The starting design is a nanobody modelled against ribose-5-phosphate isomerase B from the PVC group. Its CDR3 lies along a target strand and the loop that follows, its CDR2 rests against a helix, and several framework residues join the interface.

Target sequence: MKLVLAADPIALNLKDAILAHVKEKGHDVVDVGSTRETNVDYFDCAQTACKLLQAGQADRAILFCGTGMGMSIIANKFAGITASVVETIHSAKMCRAINDANVLALGSMLWGEWNAKLAVDAFLETELADTLPDFKDYLINAKAKIQAIDEANLRIPSHPTA

Starting nanobody: QVQLVESGGGVVQTGDSLMLSCTVSGHTSDDQVDGWFRQTPRKQREFVAAILGAVDIQIYGNSVKGRFTVSRDNAKNMVYLRMNSLKPEDTAVYFCAVDTSKFTTPMSPSDYKYWGQGTQVTVSS

Here is the predicted structure of the unmutated complex.
């Protein structure tokens, strides 16, 4: 599938390991930085990755920073994006199976390369309702409800409506 | 084959503006990535800016962010680099580059298949 990767400079070693890993598995990958040669503010590369997802130019994103939290916070500001910051391989699988997350956020201060590769594999290989087939219709409806909440609330007015 | 020709280089003063143009001829694609790089005599090519043509998304290196603007005119098949607030550190040969492959890191010179000849920009203090 087509992937976009974005990383804060503190996470470049982890991102480069994951980049090599997903390329070896045959995925198409766009790296929007930072890279070892070129610093890009992580606020900017996170937004670029999210815009590529919104435009249908990537299927999923993997975003990296120190804890993963900043990347997931930024990504969740974008319509049509469900980002999950994870610290376990199981939660990388379950954000797909339960929530249909299209963005995985990883913290380089929290993940070793070996386990991060396993988490990425779980994220890329899992589809909605995997291991939960009896809940598939419920999970599709839950995703639609979350999207409706997003559409109703992300544009906070300067005066809340009465 | 794709051919690229840069123009618009020259000698300017610190604080000046300059616009570089890149004429792209030959076969191109909607997924094309257009990049600008620069090089001084003793250094590797430095990423300046890129535009992801399919989605009109721009990427800038930190040293030029807020000062430079990359854009594309699809009708003319031209790529532009508007350079404002120029500094002596911006002195370099500027290259445009294009890649049409599936695997493009916009910031990596080695990912670009087609390159222009370069145009010199010199910023006097």
């Amino acid at each position: 599938m087509k992937l976009v990767l974005a990383a804060d400079p503190i996470a470049l070693n982890l991102k480069d390991a994951i980049l090599a890993h997903v390329k070896e598995k045959g995925h198409d990958v766009v790296d929007v930085g930072s890279t070892r040669e070129t610093n890009v503010d992580y606020f900017d590369c996170a937004q670029t990755a999210c815009k590529l997802l919104q435009a249908g130019q990537a299927d999923r994103a993997i975003l990296f920073c120190g804890t993963g939290m900043g990347m997931s916070i930024i990504a969740n500001k974008f319509a049509g994006i469900t980002a999950s910051v994870v610290e376990t391989i199981h939660s990388a699988k379950m954000c797909r199976a339960i929530n249909d997350a299209n963005v995985l956020a990883l913290g380089s201060m929290l993940w070793g390369e070996w386990n991060a590769k396993l988490a990425v594999d779980a994220f890329l290989e899992t589809e909605l309702a995997d291991t939960l087939p009896d809940f598939k219709d419920y999970l599709i409806n839950a995703k639609a409800k979350i999207q409706a909440i997003d559409e109703a609330n992300l544009r906070i007015p300067s005066h809340p409506t009465a | 084959q794709v051919q690229l020709v840069e123009s618009g280089g020259g000698v300017v003063q610190t604080g000046d503006s300059l616009m570089l143009s890149c004429t792209v001829s030959g076969h191109t694609s909607d997924d094309q990535v257009d990049g600008w790089f620069r090089q001084t005599p003793r250094k590797q090519r430095e990423f300046v800016a890129a535009i992801l043509g399919a989605v009109d998304i721009q990427i800038y290196g930190n040293s030029v962010k807020g000062r430079f603007t990359v854009s594309r005119d699809n009708a003319k098949n031209m790529v532009y680099l508007r350079m404002n607030s120029l500094k002596p550190e911006d002195t370099a040969v500027y290259f445009c580059a294009v890649d049409t492959s599936k695997f493009t890191t916009p910031m990596s010179p080695s990912d670009y298949k087609y390159w222009g000849q370069g145009t010199q920009v010199t910023v006097s203090s």

Numbering runs sequentially along each chain, without an antibody scheme. In CDR2, Leu52, Val55, Ile57 and Ile59 cover a patch around the target's Thr48, Lys51 and Leu52. In CDR3, Lys102 forms a salt bridge with target Asp28, and Met107 lies over target Val32, Gly33 and Thr38. Framework Lys65 pairs with target Asp41 and Asp44.

All structures and binding changes here are predictions, not measurements. Each variant is compared with its parent, the best design up to that point.

## Variant 1

D30R+T104V+M107R is predicted to impair binding. Arg107 trades methionine's loop contacts for a hydrogen bond to the backbone of target Val32 and contact with Val40. Val104 gains backbone bonds to the target strand, while Arg30 stays out of the interface. The nanobody also shifts, losing framework contacts with target Thr38 and Asn39, which may outweigh the new bonds.

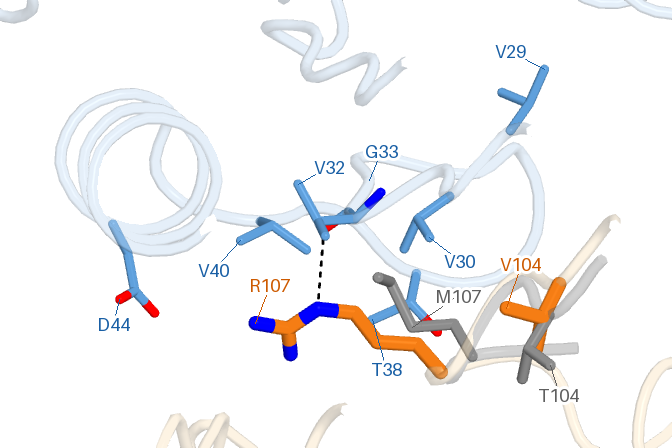
M107R and T104V near target Val29, Val32 and Val40, with old side chains gray, new ones orange and target residues blue. Dashes in these pictures mark polar contacts in a single prediction; the text goes by what most predictions agree on, which may be fewer bonds.

## Variant 2

A54R+P106Y+M107V gives a large predicted loss. In the parent, these positions meet target Gln57, Asp31 (faintly) and the Val32 loop, respectively. The variant cannot be placed reliably on the target, so there are no new contacts to explain the result.

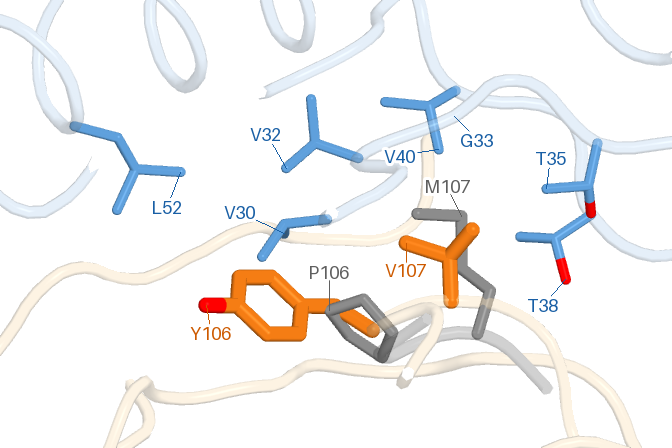
M107V and P106Y beside target Val30, Val32, Gly33 and Thr38.

## Variant 3

L52I+P106V leaves predicted binding about unchanged. Ile52 touches target Leu52, as leucine did. Val106 has the backbone NH that proline lacks and bonds to the backbone of target Asp31, while binder Lys102 and Thr104 pair with target Val29. Lost contacts with target Thr48 and Val32 may offset this. The starting design remains the parent.

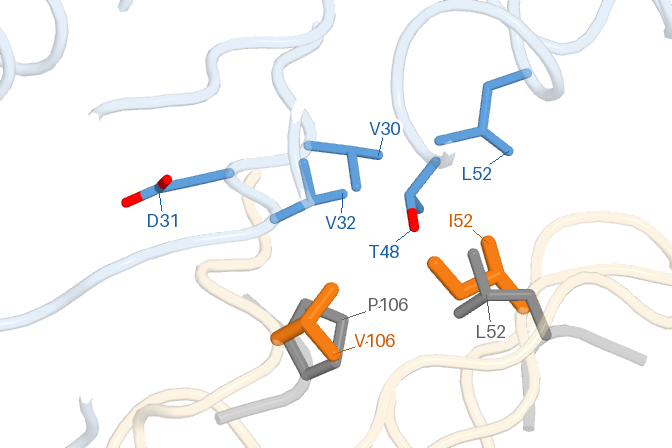
L52I and P106V with target Asp31, Thr48 and Leu52.

## Variant 4

P106V+S110A is computed to be favorable. Val106 again turns a glancing contact with target Asp31 into a backbone hydrogen bond, and the pairing with target Val29 returns. Removing proline apparently lets CDR3 run alongside the target like an extra β-strand.

Binder position 110 makes no lasting contact as serine or alanine, so the contacts do not explain why this variant fares better than the previous one. Both mutations carry forward.

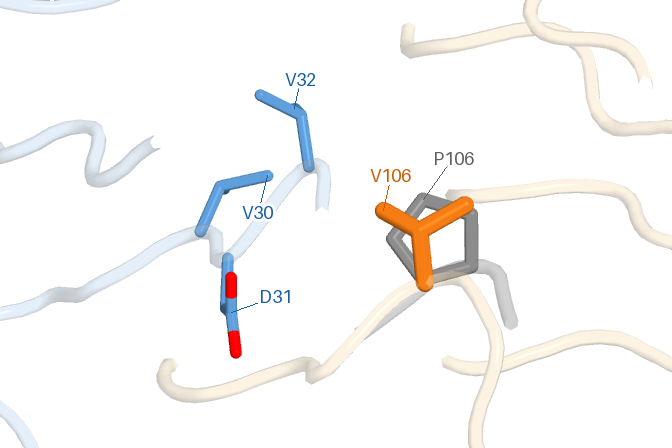
P106V alongside target Val30, Asp31 and Val32.

## Variant 5

With K102Q+T105L, the nanobody is expected to be a much weaker binder. The parent sets Lys102 against target Asp28 and Thr105 against target Asp31, whereas the variant has no trustworthy placement. Removing a positive charge and a hydroxyl beside these carboxylates is plausibly costly, though the effects cannot be separated.

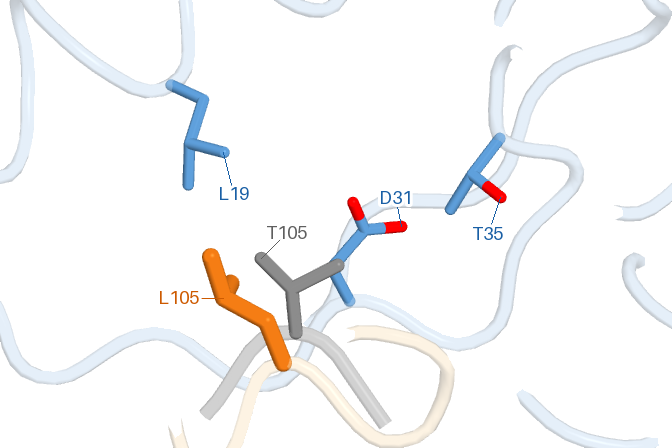
T105L near target Leu19, Asp31 and Thr35.

## Variant 6

F103T+T104V is predicted to improve binding. Thr103 gives up phenylalanine's contact with target Leu19, but still touches Lys23 and Val29 and adds a hydrogen bond to the Val29 backbone. Val104 keeps its backbone pairing and now meets target Val30. Nearby, binder Thr105 gains a hydrogen bond to target Asp31.

Threonine and valine are β-branched and favor extended backbones, which may suit this strand pairing. This variant becomes the parent.

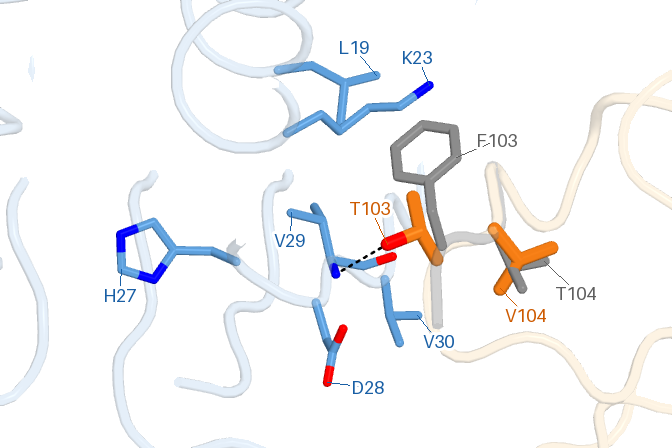
F103T and T104V with target Leu19, Lys23, Val29 and Val30.

## Variant 7

V106S+M107W is computed to be strongly unfavorable. Ser106 retains the backbone bond to target Asp31, and both new residues bond to target Thr38. Tryptophan engages target Val32 but loses methionine's contacts with Gly33 and Val40, and the CDR2 contacts rearrange. The rigid ring may fit poorly, and extra hydrogen bonds need not pay when they replace bonds to water.

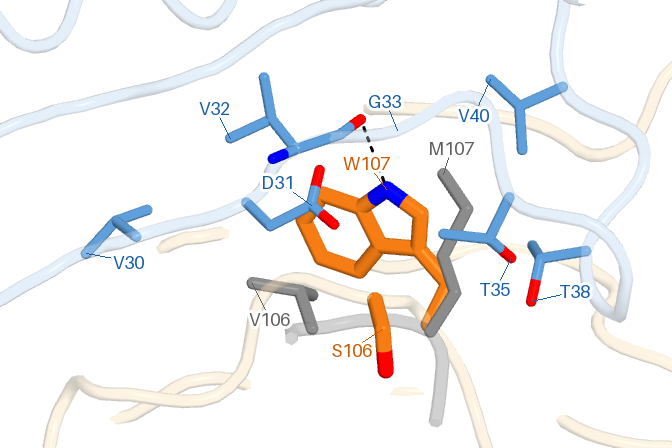
M107W and V106S among target Asp31, Val32, Thr38 and Val40.

## Variant 8

I57Y+T103S+V104L brings a predicted loss. Tyr57 stays against target Lys51 but exchanges target Leu52 for Thr48. Ser103 and Leu104 keep their hydrogen bonds, yet lose the side-chain contacts with target Lys23, Val29 and Val30. The neighboring bonds from binder Lys102 and Thr105 also go, suggesting a looser fit along the strand.

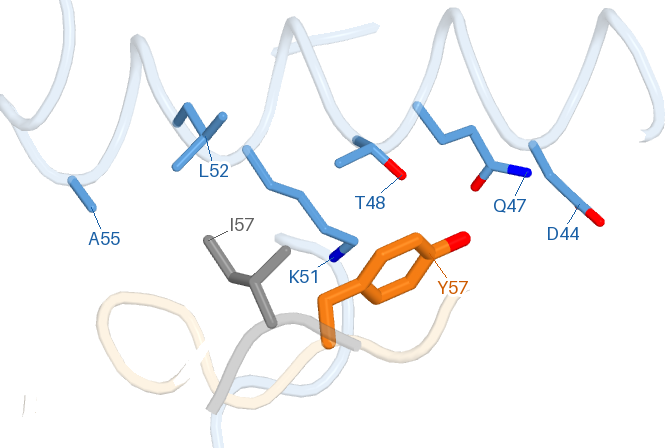
I57Y facing target Thr48, Lys51 and Leu52.

## Variant 9

T100V+M107R is expected to make a weaker binder. Neither residue at binder position 100 engages the target consistently. Where methionine touched target Gly33, Thr38 and Val40, arginine keeps only Val40, and framework Phe47 also loses Thr38. Thinner coverage of this loop is a likely cause.

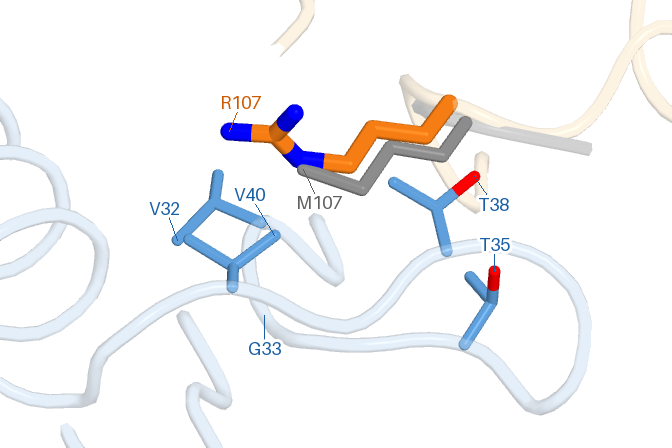
M107R beside target Gly33, Thr38 and Val40.

## Variant 10

K102E+M107G is predicted to impair binding. Glu102 puts a negative charge next to target Asp28 and loses the backbone bond to Val29. Gly107 bonds to target Thr38 through its backbone but has no side chain to cover the loop. Repulsion and lost packing could both contribute.

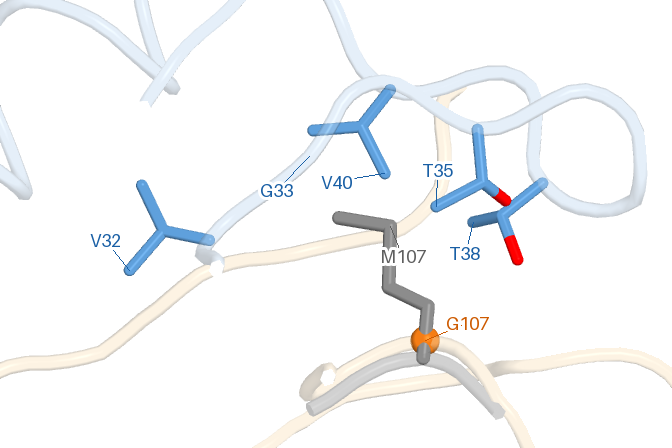
M107G with target Gly33, Thr38 and Val40.

## Variant 11

For I59E+T105N, the predicted loss is large. Glu59 touches target Val32 and Thr48 just as isoleucine did, but a carboxylate in this fairly nonpolar spot probably pays heavily for shedding water. Asn105 stays against target Asp31 without threonine's hydrogen bond, which may add to the cost.

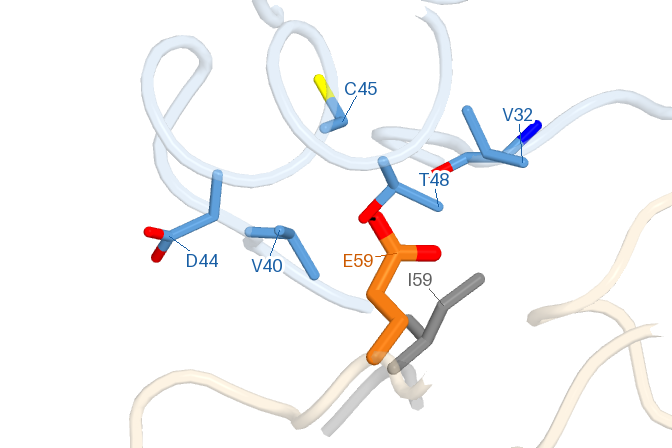
I59E among target Val32, Val40, Asp44 and Thr48.

## Variant 12

L52I+A54E+V104M yields a predicted gain. Ile52 maintains contact with target Leu52. Glu54 makes a backbone hydrogen bond to target Gln57, where the parent's alanine had no stable contact. Met104 loses valine's contact with target Val30 but preserves the strand pairing.

Binder Phe47 and Ile59 now reach target Val40, and Ile57 reaches target Thr48, so the benefit may come from better overall seating. No single mutation can be credited, and all three pass into the new parent.

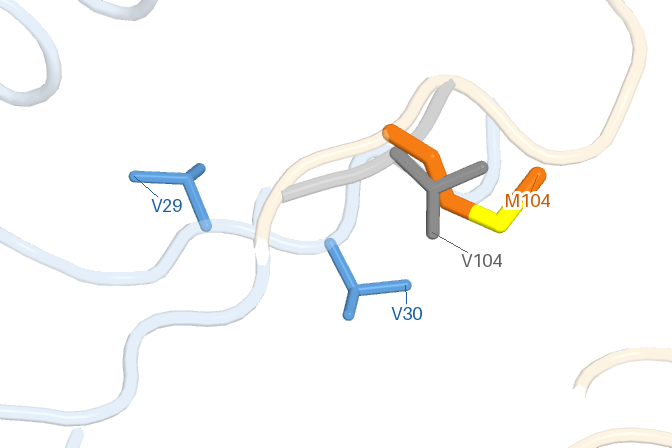
V104M next to target Val29 and Val30.

## Variant 13

V33I+D99A+M107Y is computed to be unfavorable. Binder positions 33 and 99 remain outside the interface, though they could affect loop shape. Tyr107 keeps methionine's partners and adds packing and a hydrogen bond at target Val32. However, binder Phe47, Glu54 and Ile57 lose target Val40, Gln57 and Thr48, respectively, so accommodating the ring may cost contacts elsewhere.

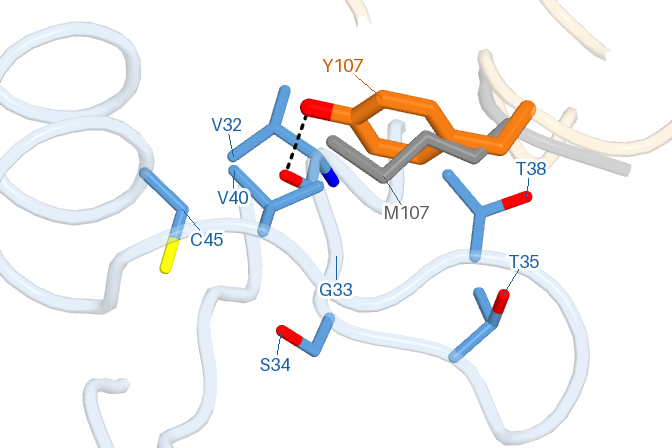
M107Y against target Val32, Gly33, Thr38 and Val40.

## Variant 14

I57L+M107Y is predicted to impair binding sharply. Leu57 holds target Lys51 and Leu52 but drops Thr48. Tyr107 again adds target Val32, while binder Phe47 and Ile59 lose target Val40 and the Glu54 bond to target Gln57 disappears. Both mutations may disturb the seating.

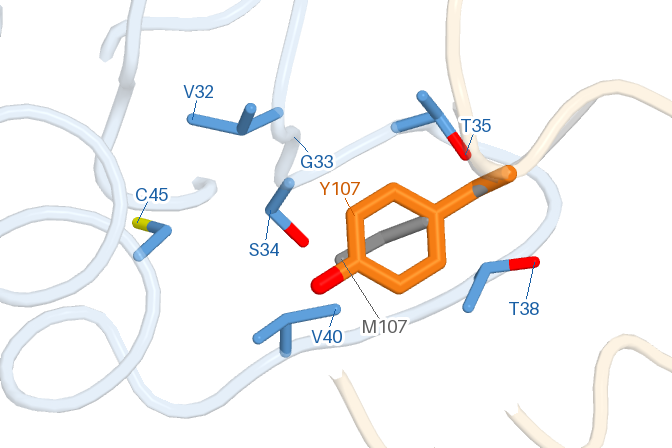
M107Y near target Val32, Thr38, Val40 and Cys45.

## Variant 15

M104V+M107Y is expected to give a far weaker binder. Val104 keeps the backbone pairing and regains target Val30, and Tyr107 again spreads onto target Val32. Meanwhile, binder Phe47 loses target Thr38 and Val40, and Glu54 loses target Gln57. Valine was tolerated at 104 in an earlier parent, making tyrosine the likelier cause.

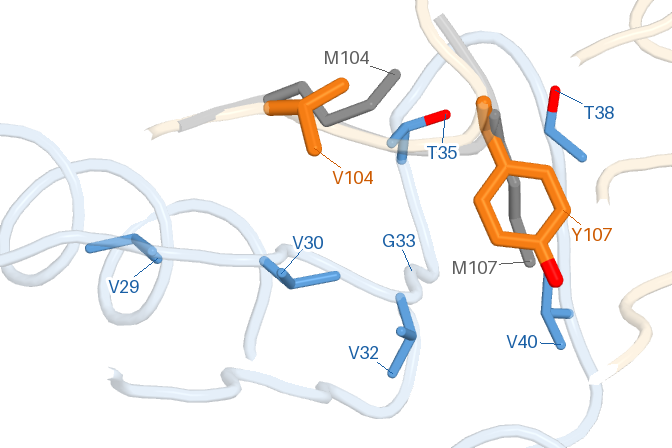
M107Y and M104V with target Val29, Val30, Thr38 and Val40.

## The resulting design

The best design is variant 12, predicted to bind far better than the start. Relative to the starting sequence, it carries L52I+A54E+F103T+T104M+P106V+S110A.

Final sequence: QVQLVESGGGVVQTGDSLMLSCTVSGHTSDDQVDGWFRQTPRKQREFVAAIIGEVDIQIYGNSVKGRFTVSRDNAKNMVYLRMNSLKPEDTAVYFCAVDTSKTMTVMSPADYKYWGQGTQVTVSS

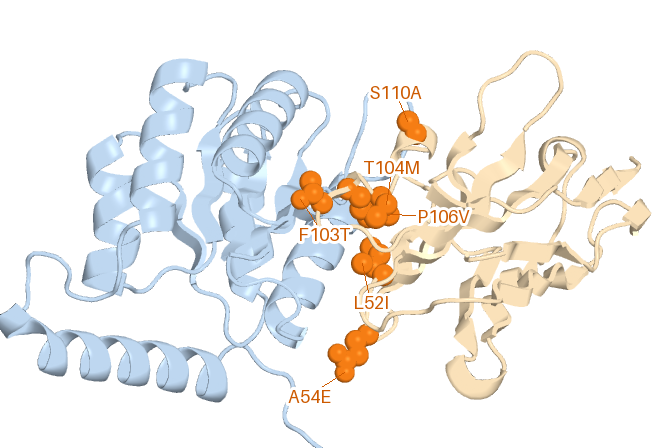
The whole final complex, with the target pale blue, the binder pale orange and side chains that differ from the start as orange spheres.

The predictions favor a CDR3 that pairs its backbone with target Val29 and Asp31. That means valine over proline at 106, with threonines at 103 and 105 supplying both packing and hydrogen bonds. Position 104 works largely through its backbone and accepts valine or methionine.

Over the target helix and adjoining loop, they favor aliphatic side chains at binder positions 52, 55, 57 and 59, with Phe47 and the flexible Met107 sharing target Thr38 and Val40. Binder Lys65 and Lys102 complement target aspartates, and Asn62 bonds to target Asn39, although the framework residues were never varied.

The predictions argue against acidic residues at binder positions 59 and 102, and against replacing Ile57, Thr105 or Met107. Every variant with arginine, valine, glycine, tryptophan or tyrosine at 107 fared worse. Each carried other mutations too, but the pattern favors a slender, nonpolar side chain there that leaves neighboring contacts intact.